# Reading mutations in an antibody against a cupin domain

The starting design is an antibody Fv, a pair of heavy and light variable domains, for which modelling finds no convincing way to sit on its target, a cupin domain from Oscillospiraceae. Every structure and every effect on binding here is computed, not measured.

Target: MPQRMTAEMVAASGVTCNHQEMENGERRFRLLGPDGSGYIRCENPGGPVWENSHLHHTTREFILVQQGPVICAVYRQGKAVLRLLETGDCFCPDPGVPHDLCMGAGAVVHAVKYGSCPAGDWAPSPELDMCVRKLSWEQALQLAEG

Starting design: VH: EVQLVQSGPELKKPGASVKVSCKASGYTFTDDYMNWVRQAPGQGLEWMGWIYTGSGYPTYADDFKGRFVFSLDTSVSTAYLQISSLKAEDTAVYYCEREDKNSNWGQGTLVTVSS VL: DIQVTQSPSSLSASVGDRVTITCITSTDLATVLNWYQQKPGKVPKLLISGASTLQPGVPSRFSGSGSGTDFTLTISSLQPEDVATYYCLQDLAMPLTFGQGTKVEIK

Here is the predicted structure of the unmutated complex.
């Protein structure tokens, strides 16, 4: 049987636990390694909500949908490209590709950050925000299906 | 109450420069977006681009890359549009507009370029 | 760039008439299209967002419809205060593009 970790053992591991209720209503449960790698569980207990558009210059990201629906967006060739993600789907934005998620009602995702994860690697994507931040769930869904 | 107050009308000669200001109040200026829209006399509306007020990162429509520069002074919640090497065809009303659900517009700044 | 073609460019109608203005787009927008009103000498005012959502304070005689590439603004009973130029705007993709405008007059 694996040993249950005490708070002291967690601190000694060099892993930071950072759990936060976000202003948009999401709950985020973060485990962050000293090398910048990490894991984030995002839960959306309310109605559909967009996260903030961003990119990573070198950090790789793998996102698994535990409970859908979720709409992902990437910025390519001057426009947002949207895709519907259902329970069990994955989304893997390449480094340098601006991306965002619209978390459907009750959605739960897990994000793993890995590879080279230097400090300051996160950047906002104003171009993608411009395209998606005002979209309703219904608008985003229609764009994802077209 | 959200307000966008622009600087007054400008009369310029070709080749000069102009700087239009747009002072915002009634909301948190940073972490938002400010659009610039042009309207030549008797013509329609034309989106020039926008600036992210969190970082000052501008995005320009293709026709406005070059002589048109967006900037900010966040200490006074003000966005700026600078136009260099003015041409007669730059004669227009220039609007700032806050990109949000309520769509708040500045009153417009007439820039007249005549020889 | 997404082309937005607005028609007619102008129209003249009597008080009480039903007025229809159309925007056709080169790309499927879903419902990501807005309508603005600009009265003479005034700044533009947002009337309708998301193709059909009427903004607070806008009279109910205004309505919007459409999805995809074909969008319509309707004034069910034209009033003297509706004399204005009307614009559609797509804000799905950069650059944002306005329609050319429709000037509405009372005859």
């Amino acid at each position: 049987m694996p040993q249950r970790m005490t708070a002291e053992m967690v601190a000694a591991s060099g892993v930071t636990c950072n759990h936060q209720e976000m202003e948009n209503g999401e709950r985020r449960f973060r485990l962050l390694g000293p090398d910048g790698s990490g894991y984030i569980r995002c839960e959306n207990p309310g109605g559909p909500v967009w996260e903030n558009s961003h990119l990573h210059h070198t950090t790789r990201e793998f996102i698994l949908v535990q409970q859908g629906p979720v709409i992902c967006a990437v910025y390519r060739q001057g426009k947002a490209v949207l895709r519907l993600l259902e329970t069990g789907d994955c989304f893997c934005p390449d480094p340098g590709v601006p991306h965002d998620l619209c978390m459907g009602a009750g959605a739960v995702v897990h994000a793993v950050k890995y590879g080279s994860c230097p400090a300051g690697d996160w950047a906002p994507s104003p171009e993608l925000d411009m395209c998606v931040r005002k979209l309703s769930w219904e608008q985003a869904l229609q764009l994802a299906e077209g | 109450e959200v307000q966008l107050v622009q600087s007054g009308p400008e009369l310029k000669k070709p080749g000069a420069s102009v700087k239009v200001s747009c002072k915002a109040s009634g909301y948190t200026f940073t972490d938002d977006y400010m659009n610039w829209v042009r309207q030549a006399p008797g013509q329609g509306l034309e989106w020039m681009g926008w600036i992210y007020t969190g970082s000052g990162y501008p995005t320009y429509a293709d026709d406005f890359k070059g002589r048109f520069v967006f900037s900010l002074d966040t200490s006074v919640s003000t966005a700026y549009l600078q136009i260099s090497s003015l041409k007669a065809e730059d004669t227009a009303v220039y609007y700032c507009e806050r990109e949000d659900k309520n769509s708040n517009w500045g009153q417009g700044t007439l820039v007249t370029v005549s020889s | 760039d997404i082309q937005v073609t607005q028609s007619p460019s102008s129209l003249s109608a009597s008080v009480g008439d039903r007025v229809t203005i159309t925007c056709i787009t080169s790309t499927d927008l879903a419902t990501v299209l807005n309508w603005y009103q600009q009265k003479p000498g005034k700044v533009p005012k947002l009337l309708i967002s998301g193709a059909s959502t009427l903004q607070p304070g806008v009279p109910s005689r205004f309505s919007g419809s459409g999805s995809g590439t074909d969008f319509t603004l309707t004034i069910s009973s034209l009033q003297p205060e509706d004399v204005a130029t009307y614009y559609c705007l797509q804000d799905l993709a950069m650059p944002l593009t306005f329609g050319q405008g429709t000037k509405v007059e009372i005859k």

The prefixes H: and L: mark the binder's heavy and light chains, each numbered sequentially, and unprefixed residues belong to the target. Each mutant is built from and compared with the reference, the best design so far.

## 1. H:Asn35→Pro + H:Tyr57→Phe

If H:Asn35→Pro + H:Tyr57→Phe were adopted, would the pair be worth keeping?

Prediction: No, binding declines. Proline removes a backbone hydrogen-bond donor in CDR-H1, and phenylalanine removes a hydroxyl in CDR-H2. Neither design has a reliable pose, so contacts cannot say which matters. The reference stays.

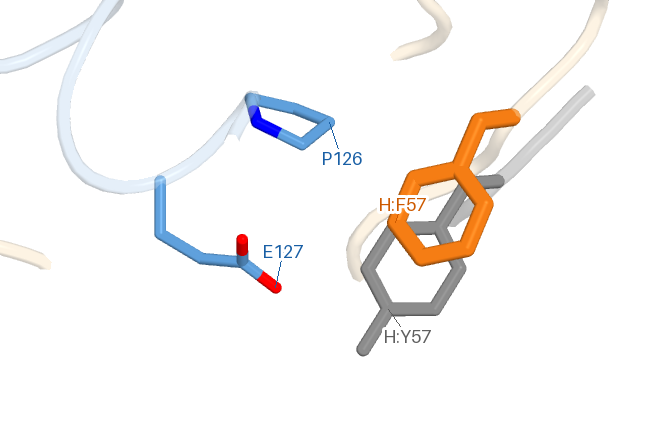
H:Tyr57→Phe beside Pro126 and Glu127, with the old side chain gray, the new one orange and target residues blue. Here and below, any dashes link polar atoms that lie close in one sampled model; only those that persist from model to model count as bonds in the text.

## 2. L:Ala93→Trp

Does L:Ala93→Trp make this a better binder?

Prediction: No, a worse one. A large indole replaces a methyl group in CDR-L3, but the binder still finds no settled position, leaving the decline unexplained. Alanine stays.

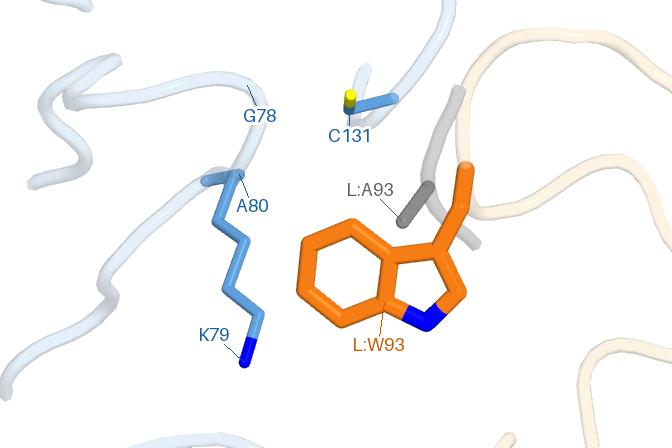
L:Ala93→Trp with Gly78, Lys79, Ala80 and Cys131.

## 3. L:Val32→Ile

Is binding up, down or flat after L:Val32→Ile?

Prediction: Down. This CDR-L1 side chain grows by one carbon and remains hydrophobic. There is again no dependable pose to interpret, and valine is retained.

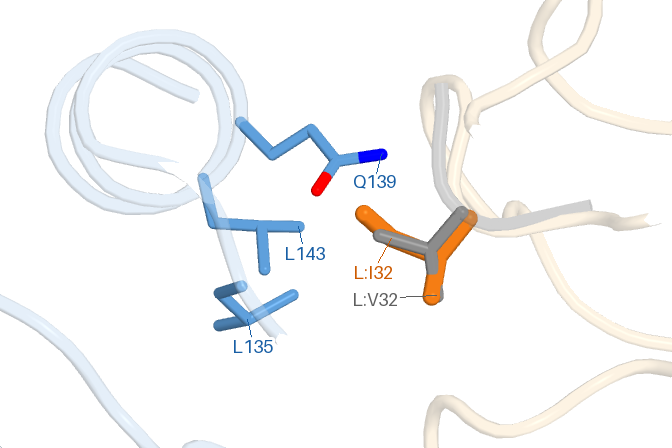
L:Val32→Ile with Leu135, Gln139 and Leu143.

## 4. L:Asp28→Lys + L:Leu92→Gln

Would L:Asp28→Lys + L:Leu92→Gln be worth keeping for binding purposes?

Prediction: No, binding weakens. The mutant reverses a charge in CDR-L1 and makes a greasy CDR-L3 position polar. Its placement remains too uncertain to supply a reason, and both mutations are dropped.

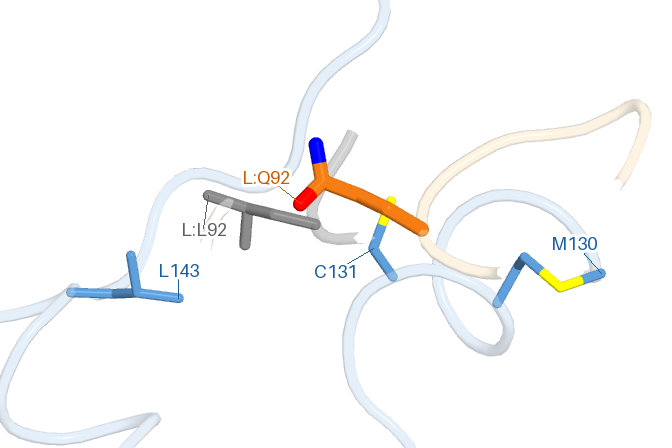
L:Leu92→Gln with Met130, Cys131 and Leu143.

## 5. L:Asp91→Gly + L:Leu96→Val

Does L:Asp91→Gly + L:Leu96→Val improve the binder?

Prediction: No, it makes it worse. CDR-L3 loses a negative charge and some hydrophobic bulk, with no trustworthy contacts before or after. The starting design remains the reference.

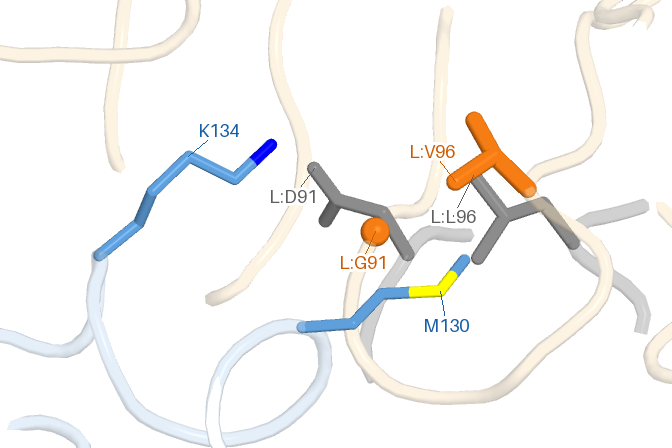
L:Asp91→Gly + L:Leu96→Val with Met130 and Lys134.

## 6. H:Pro58→Thr + L:Met94→Tyr

Up, down or flat: where does binding go after H:Pro58→Thr + L:Met94→Tyr?

Prediction: Up. A credible pose appears, with L:Tyr94 in CDR-L3 resting against Met130 on a target helix. Aromatic rings pair well with methionine's polarizable side chain. H:Thr58 makes no consistent target contact, though replacing proline could let CDR-H2 relax. Neither mutation can be credited alone, and both enter the new reference.

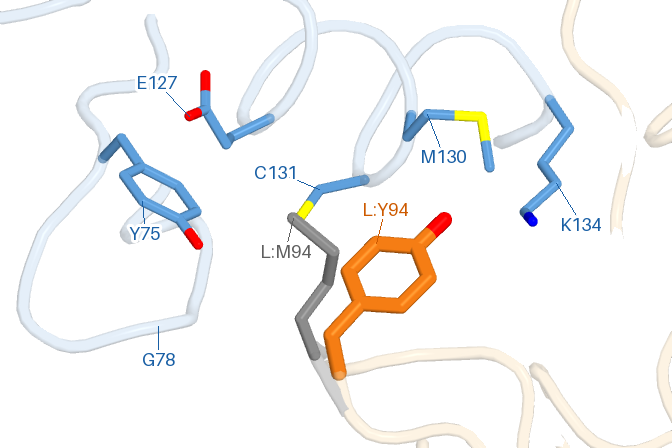
L:Met94→Tyr with Tyr75, Gly78, Glu127, Met130, Cys131 and Lys134.

## 7. L:Asp91→Asn + L:Tyr94→Met

If L:Asp91→Asn + L:Tyr94→Met were adopted, would binding benefit?

Prediction: Not especially; it barely changes. L:Asp91 forms a salt bridge with Lys134, whereas neutral asparagine lies against that lysine and makes a backbone hydrogen bond to it. Methionine at L:94 covers Met130, as tyrosine does. In this combination, neither the charge nor the ring appears essential. The reference is unchanged.

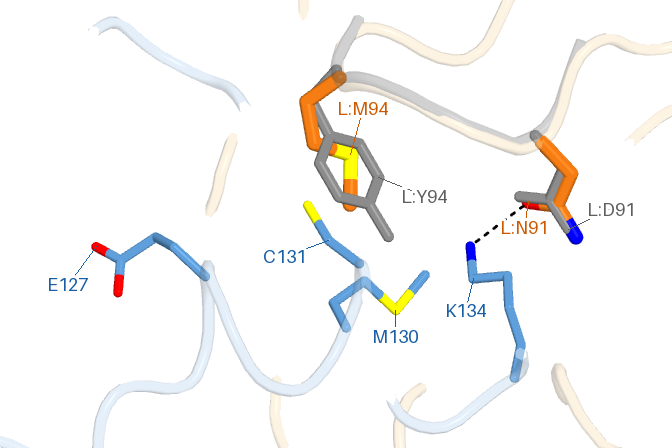
L:Asp91→Asn + L:Tyr94→Met with Glu127, Met130, Cys131 and Lys134.

## 8. H:Tyr33→Phe

Does H:Tyr33→Phe give a better binder?

Prediction: No, it is about the same. In CDR-H1, the tyrosine lies against Pro126, Asp129, Met130 and Arg133, hydrogen bonding to Asp129 and the Pro126 backbone. Phenylalanine loses those bonds and the Asp129 contact but keeps the remaining packing.

Elsewhere, H:Glu99 loses some contact with Arg133 and Lys134, while L:Asp91 and L:Tyr94 gain backbone hydrogen bonds to Lys134 and Gly78, respectively. The ring may matter more than its hydroxyl, or these shifts may compensate. Tyrosine stays.

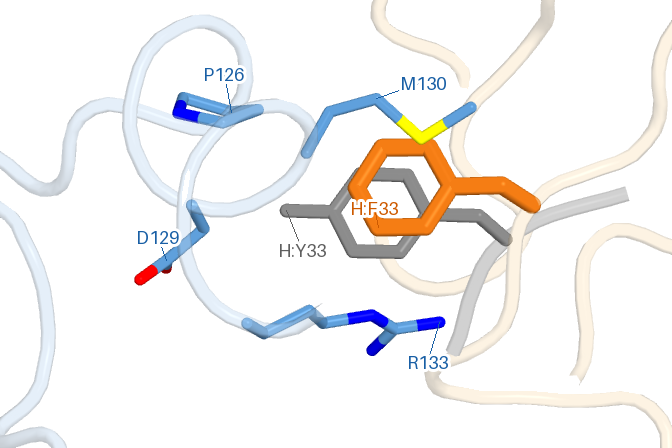
H:Tyr33→Phe with Pro126, Asp129, Met130 and Arg133.

## 9. L:Ala30→Gly + L:Tyr94→Phe

After L:Ala30→Gly + L:Tyr94→Phe, is binding up, down or flat?

Prediction: Sharply down. In the reference, L:Ala30 in CDR-L1 touches Gln142 and Leu143, and L:Tyr94 touches Met130. The mutant has no reliable pose. Glycine removes a packing methyl and may loosen the loop. The missing hydroxyl at L:94 is a doubtful explanation by itself, since methionine also lacks one and is tolerated in mutant 7. The effects cannot be separated, and neither mutation is kept.

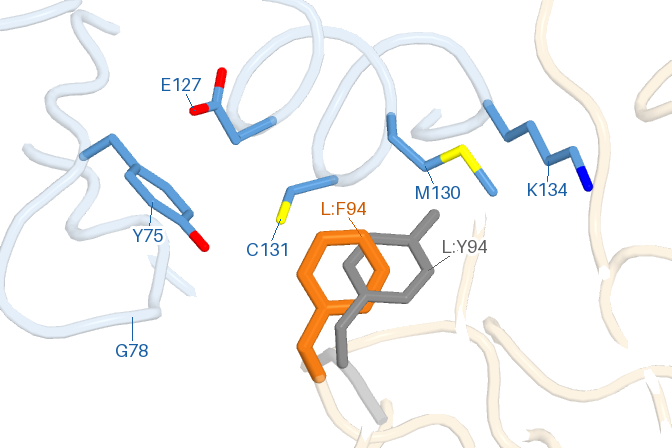
L:Tyr94→Phe with Tyr75, Gly78, Glu127, Met130, Cys131 and Lys134.

## 10. H:Tyr57→Phe + H:Glu99→Tyr

Would H:Tyr57→Phe + H:Glu99→Tyr be worth adopting?

Prediction: Yes, binding improves. H:Phe57 keeps the packing on Pro126 and Glu127 but gives up a hydrogen bond to Glu127. In CDR-H3, H:Glu99 contacts Met130, forms a salt bridge with Lys134 and makes a backbone hydrogen bond to Arg133. Tyrosine keeps the Met130 contact, loses the salt bridge and makes its backbone bond to Lys134 instead.

L:Tyr94 gains packing and a backbone bond with Gly78. Meanwhile, H:Asp32 loses its salt bridge to Arg133, H:Tyr33 its packing on Asp129, and L:Val32 its contact with Gln139. A ring may suit the surface around Met130 better than a carboxylate does, although the pair does not isolate that effect. Both mutations join the reference.

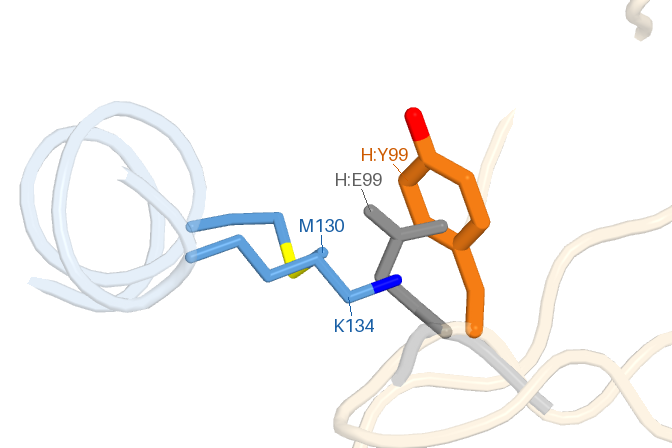
H:Glu99→Tyr with Met130 and Lys134.

## 11. L:Val32→Thr

Does L:Val32→Thr make the binder better?

Prediction: No, much worse. Valine sits against Leu135 in a target loop, and with threonine the pose becomes unreliable. The two side chains have nearly the same shape, so the likely cost is a hydroxyl placed against a hydrophobic surface. Isoleucine also fares worse in the starting design, hinting that size matters too. Valine stays.

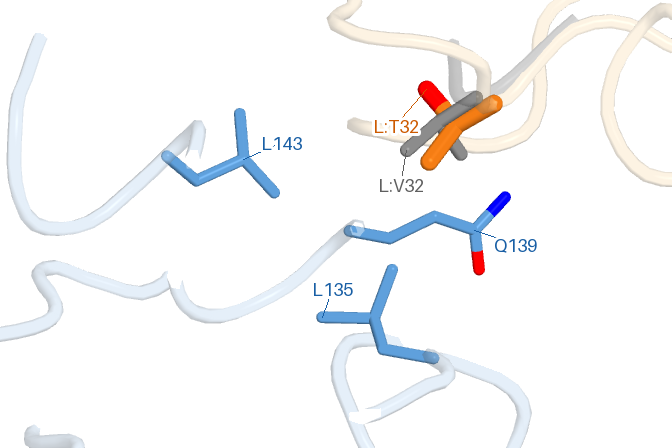
L:Val32→Thr with Leu135, Gln139 and Leu143.

## 12. H:Tyr33→Asp + L:Tyr94→Ser

Does binding go up, go down or stay flat with H:Tyr33→Asp + L:Tyr94→Ser?

Prediction: Far down. In the reference, H:Tyr33 covers Pro126, Met130 and Arg133 and hydrogen bonds to Asp129 and the Pro126 backbone. L:Tyr94 nestles among Tyr75, Gly78, Glu127 and Cys131, bonding to the backbones of Gly78 and Glu127.

The mutant has no settled pose. Short polar side chains probably cannot replace so much packing, and aspartate may also repel Asp129. Either mutation could be responsible, and both are discarded.

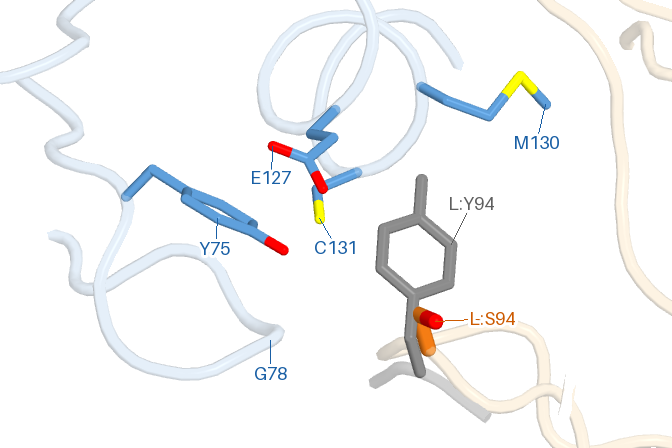
L:Tyr94→Ser, laid onto the earlier design's pose, with Tyr75, Gly78, Glu127, Met130 and Cys131.

## 13. H:Tyr99→Trp

If H:Tyr99→Trp were adopted, would it be worth keeping?

Prediction: Yes, binding improves greatly. Tyrosine touches Met130 and makes a backbone hydrogen bond to Lys134, whereas tryptophan spreads across Asp129, Met130, Arg133 and Lys134. Its broad indole plausibly suits both the methionine and the long carbon stems of arginine and lysine.

The pose also shifts. H:Tyr33 gives up Met130, Arg133 and its bond to the Pro126 backbone but regains packing on Asp129, while H:Tyr52 reaches Trp122 and Pro124 on a target strand. This single mutation accounts for the gain, perhaps partly through that rearrangement, and the mutant becomes the reference.

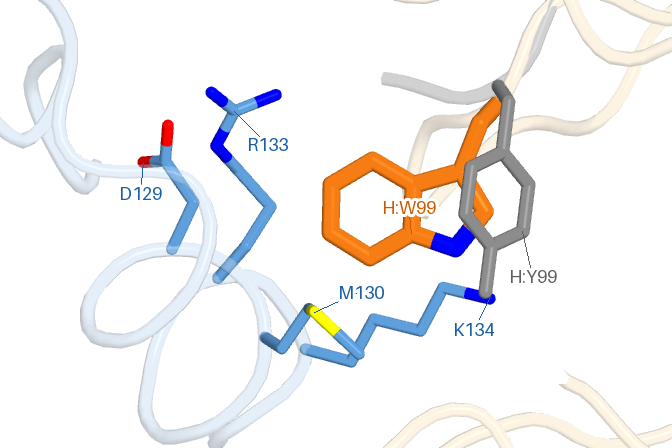
H:Tyr99→Trp with Asp129, Met130, Arg133 and Lys134, the old binder laid onto the new pose.

## 14. H:Thr28→Tyr

Does H:Thr28→Tyr make this a better binder?

Prediction: No, it is essentially no different. This CDR-H1 threonine only grazes Glu23. Tyrosine leans on Met22, hydrogen bonds to the Glu21 backbone and makes a backbone bond to Glu23. However, H:Phe57 loses contact with Pro124 and Pro126, so the gains may be offset. Threonine stays.

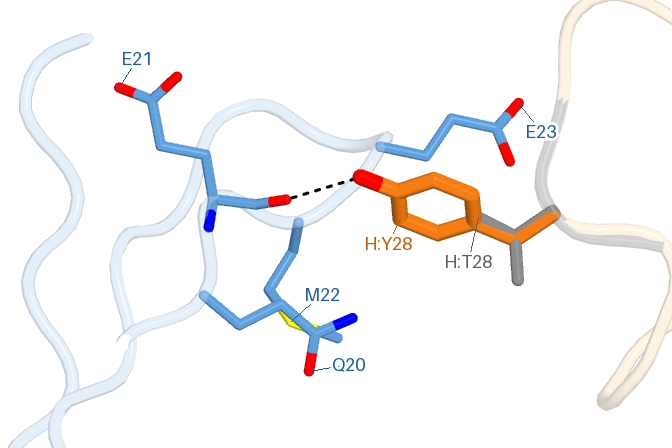
H:Thr28→Tyr with Gln20, Glu21, Met22 and Glu23.

## What this target wants

The best design is mutant 13, carrying H:Tyr57→Phe + H:Pro58→Thr + H:Glu99→Trp + L:Met94→Tyr. It is predicted to bind far better than the start, with moderate confidence in the interface.

Final design: VH: EVQLVQSGPELKKPGASVKVSCKASGYTFTDDYMNWVRQAPGQGLEWMGWIYTGSGFTTYADDFKGRFVFSLDTSVSTAYLQISSLKAEDTAVYYCERWDKNSNWGQGTLVTVSS VL: DIQVTQSPSSLSASVGDRVTITCITSTDLATVLNWYQQKPGKVPKLLISGASTLQPGVPSRFSGSGSGTDFTLTISSLQPEDVATYYCLQDLAYPLTFGQGTKVEIK

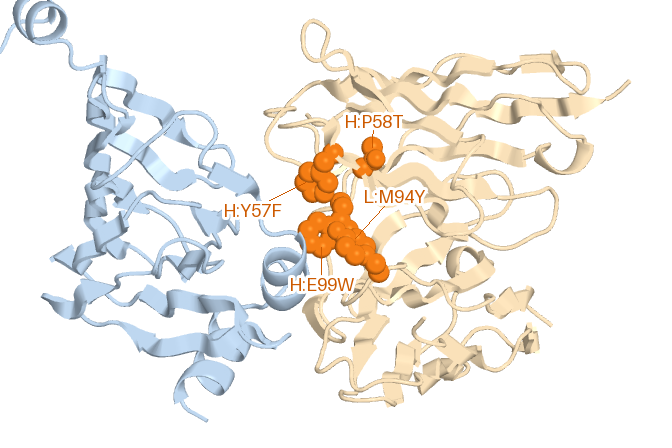
The whole final complex, with the target pale blue, the binder pale orange and side chains that differ from the start as orange spheres.

The predictions favor large, mostly aromatic side chains over the target stretch from Trp122 to Lys134. The clearest preference is tryptophan at H:99, spanning Asp129, Met130, Arg133 and Lys134. H:Trp50 and L:Tyr94 also cover Met130, and L:Leu92 meets Cys131. H:Tyr33, H:Tyr52 and H:Phe57 extend the packing over Pro126, Pro124 and Trp122. Phenylalanine appears acceptable at H:33, as does methionine at L:94 alongside L:Asn91, though both are tested only in an earlier reference.

Complementary charges surround this core: H:Asp100 pairs with Arg133, L:Asp91 with Lys134, and H:Arg98 with Glu23. H:Asp32 lies near the like-charged Glu23, a possible liability that remains untested.

The predictions favor keeping valine at L:32 and disfavor threonine there. They also argue against making H:33 and L:94 small and polar together, or pairing glycine at L:30 with phenylalanine at L:94. Extra contacts at the rim, as at H:28, bring no clear predicted gain when packing elsewhere is lost.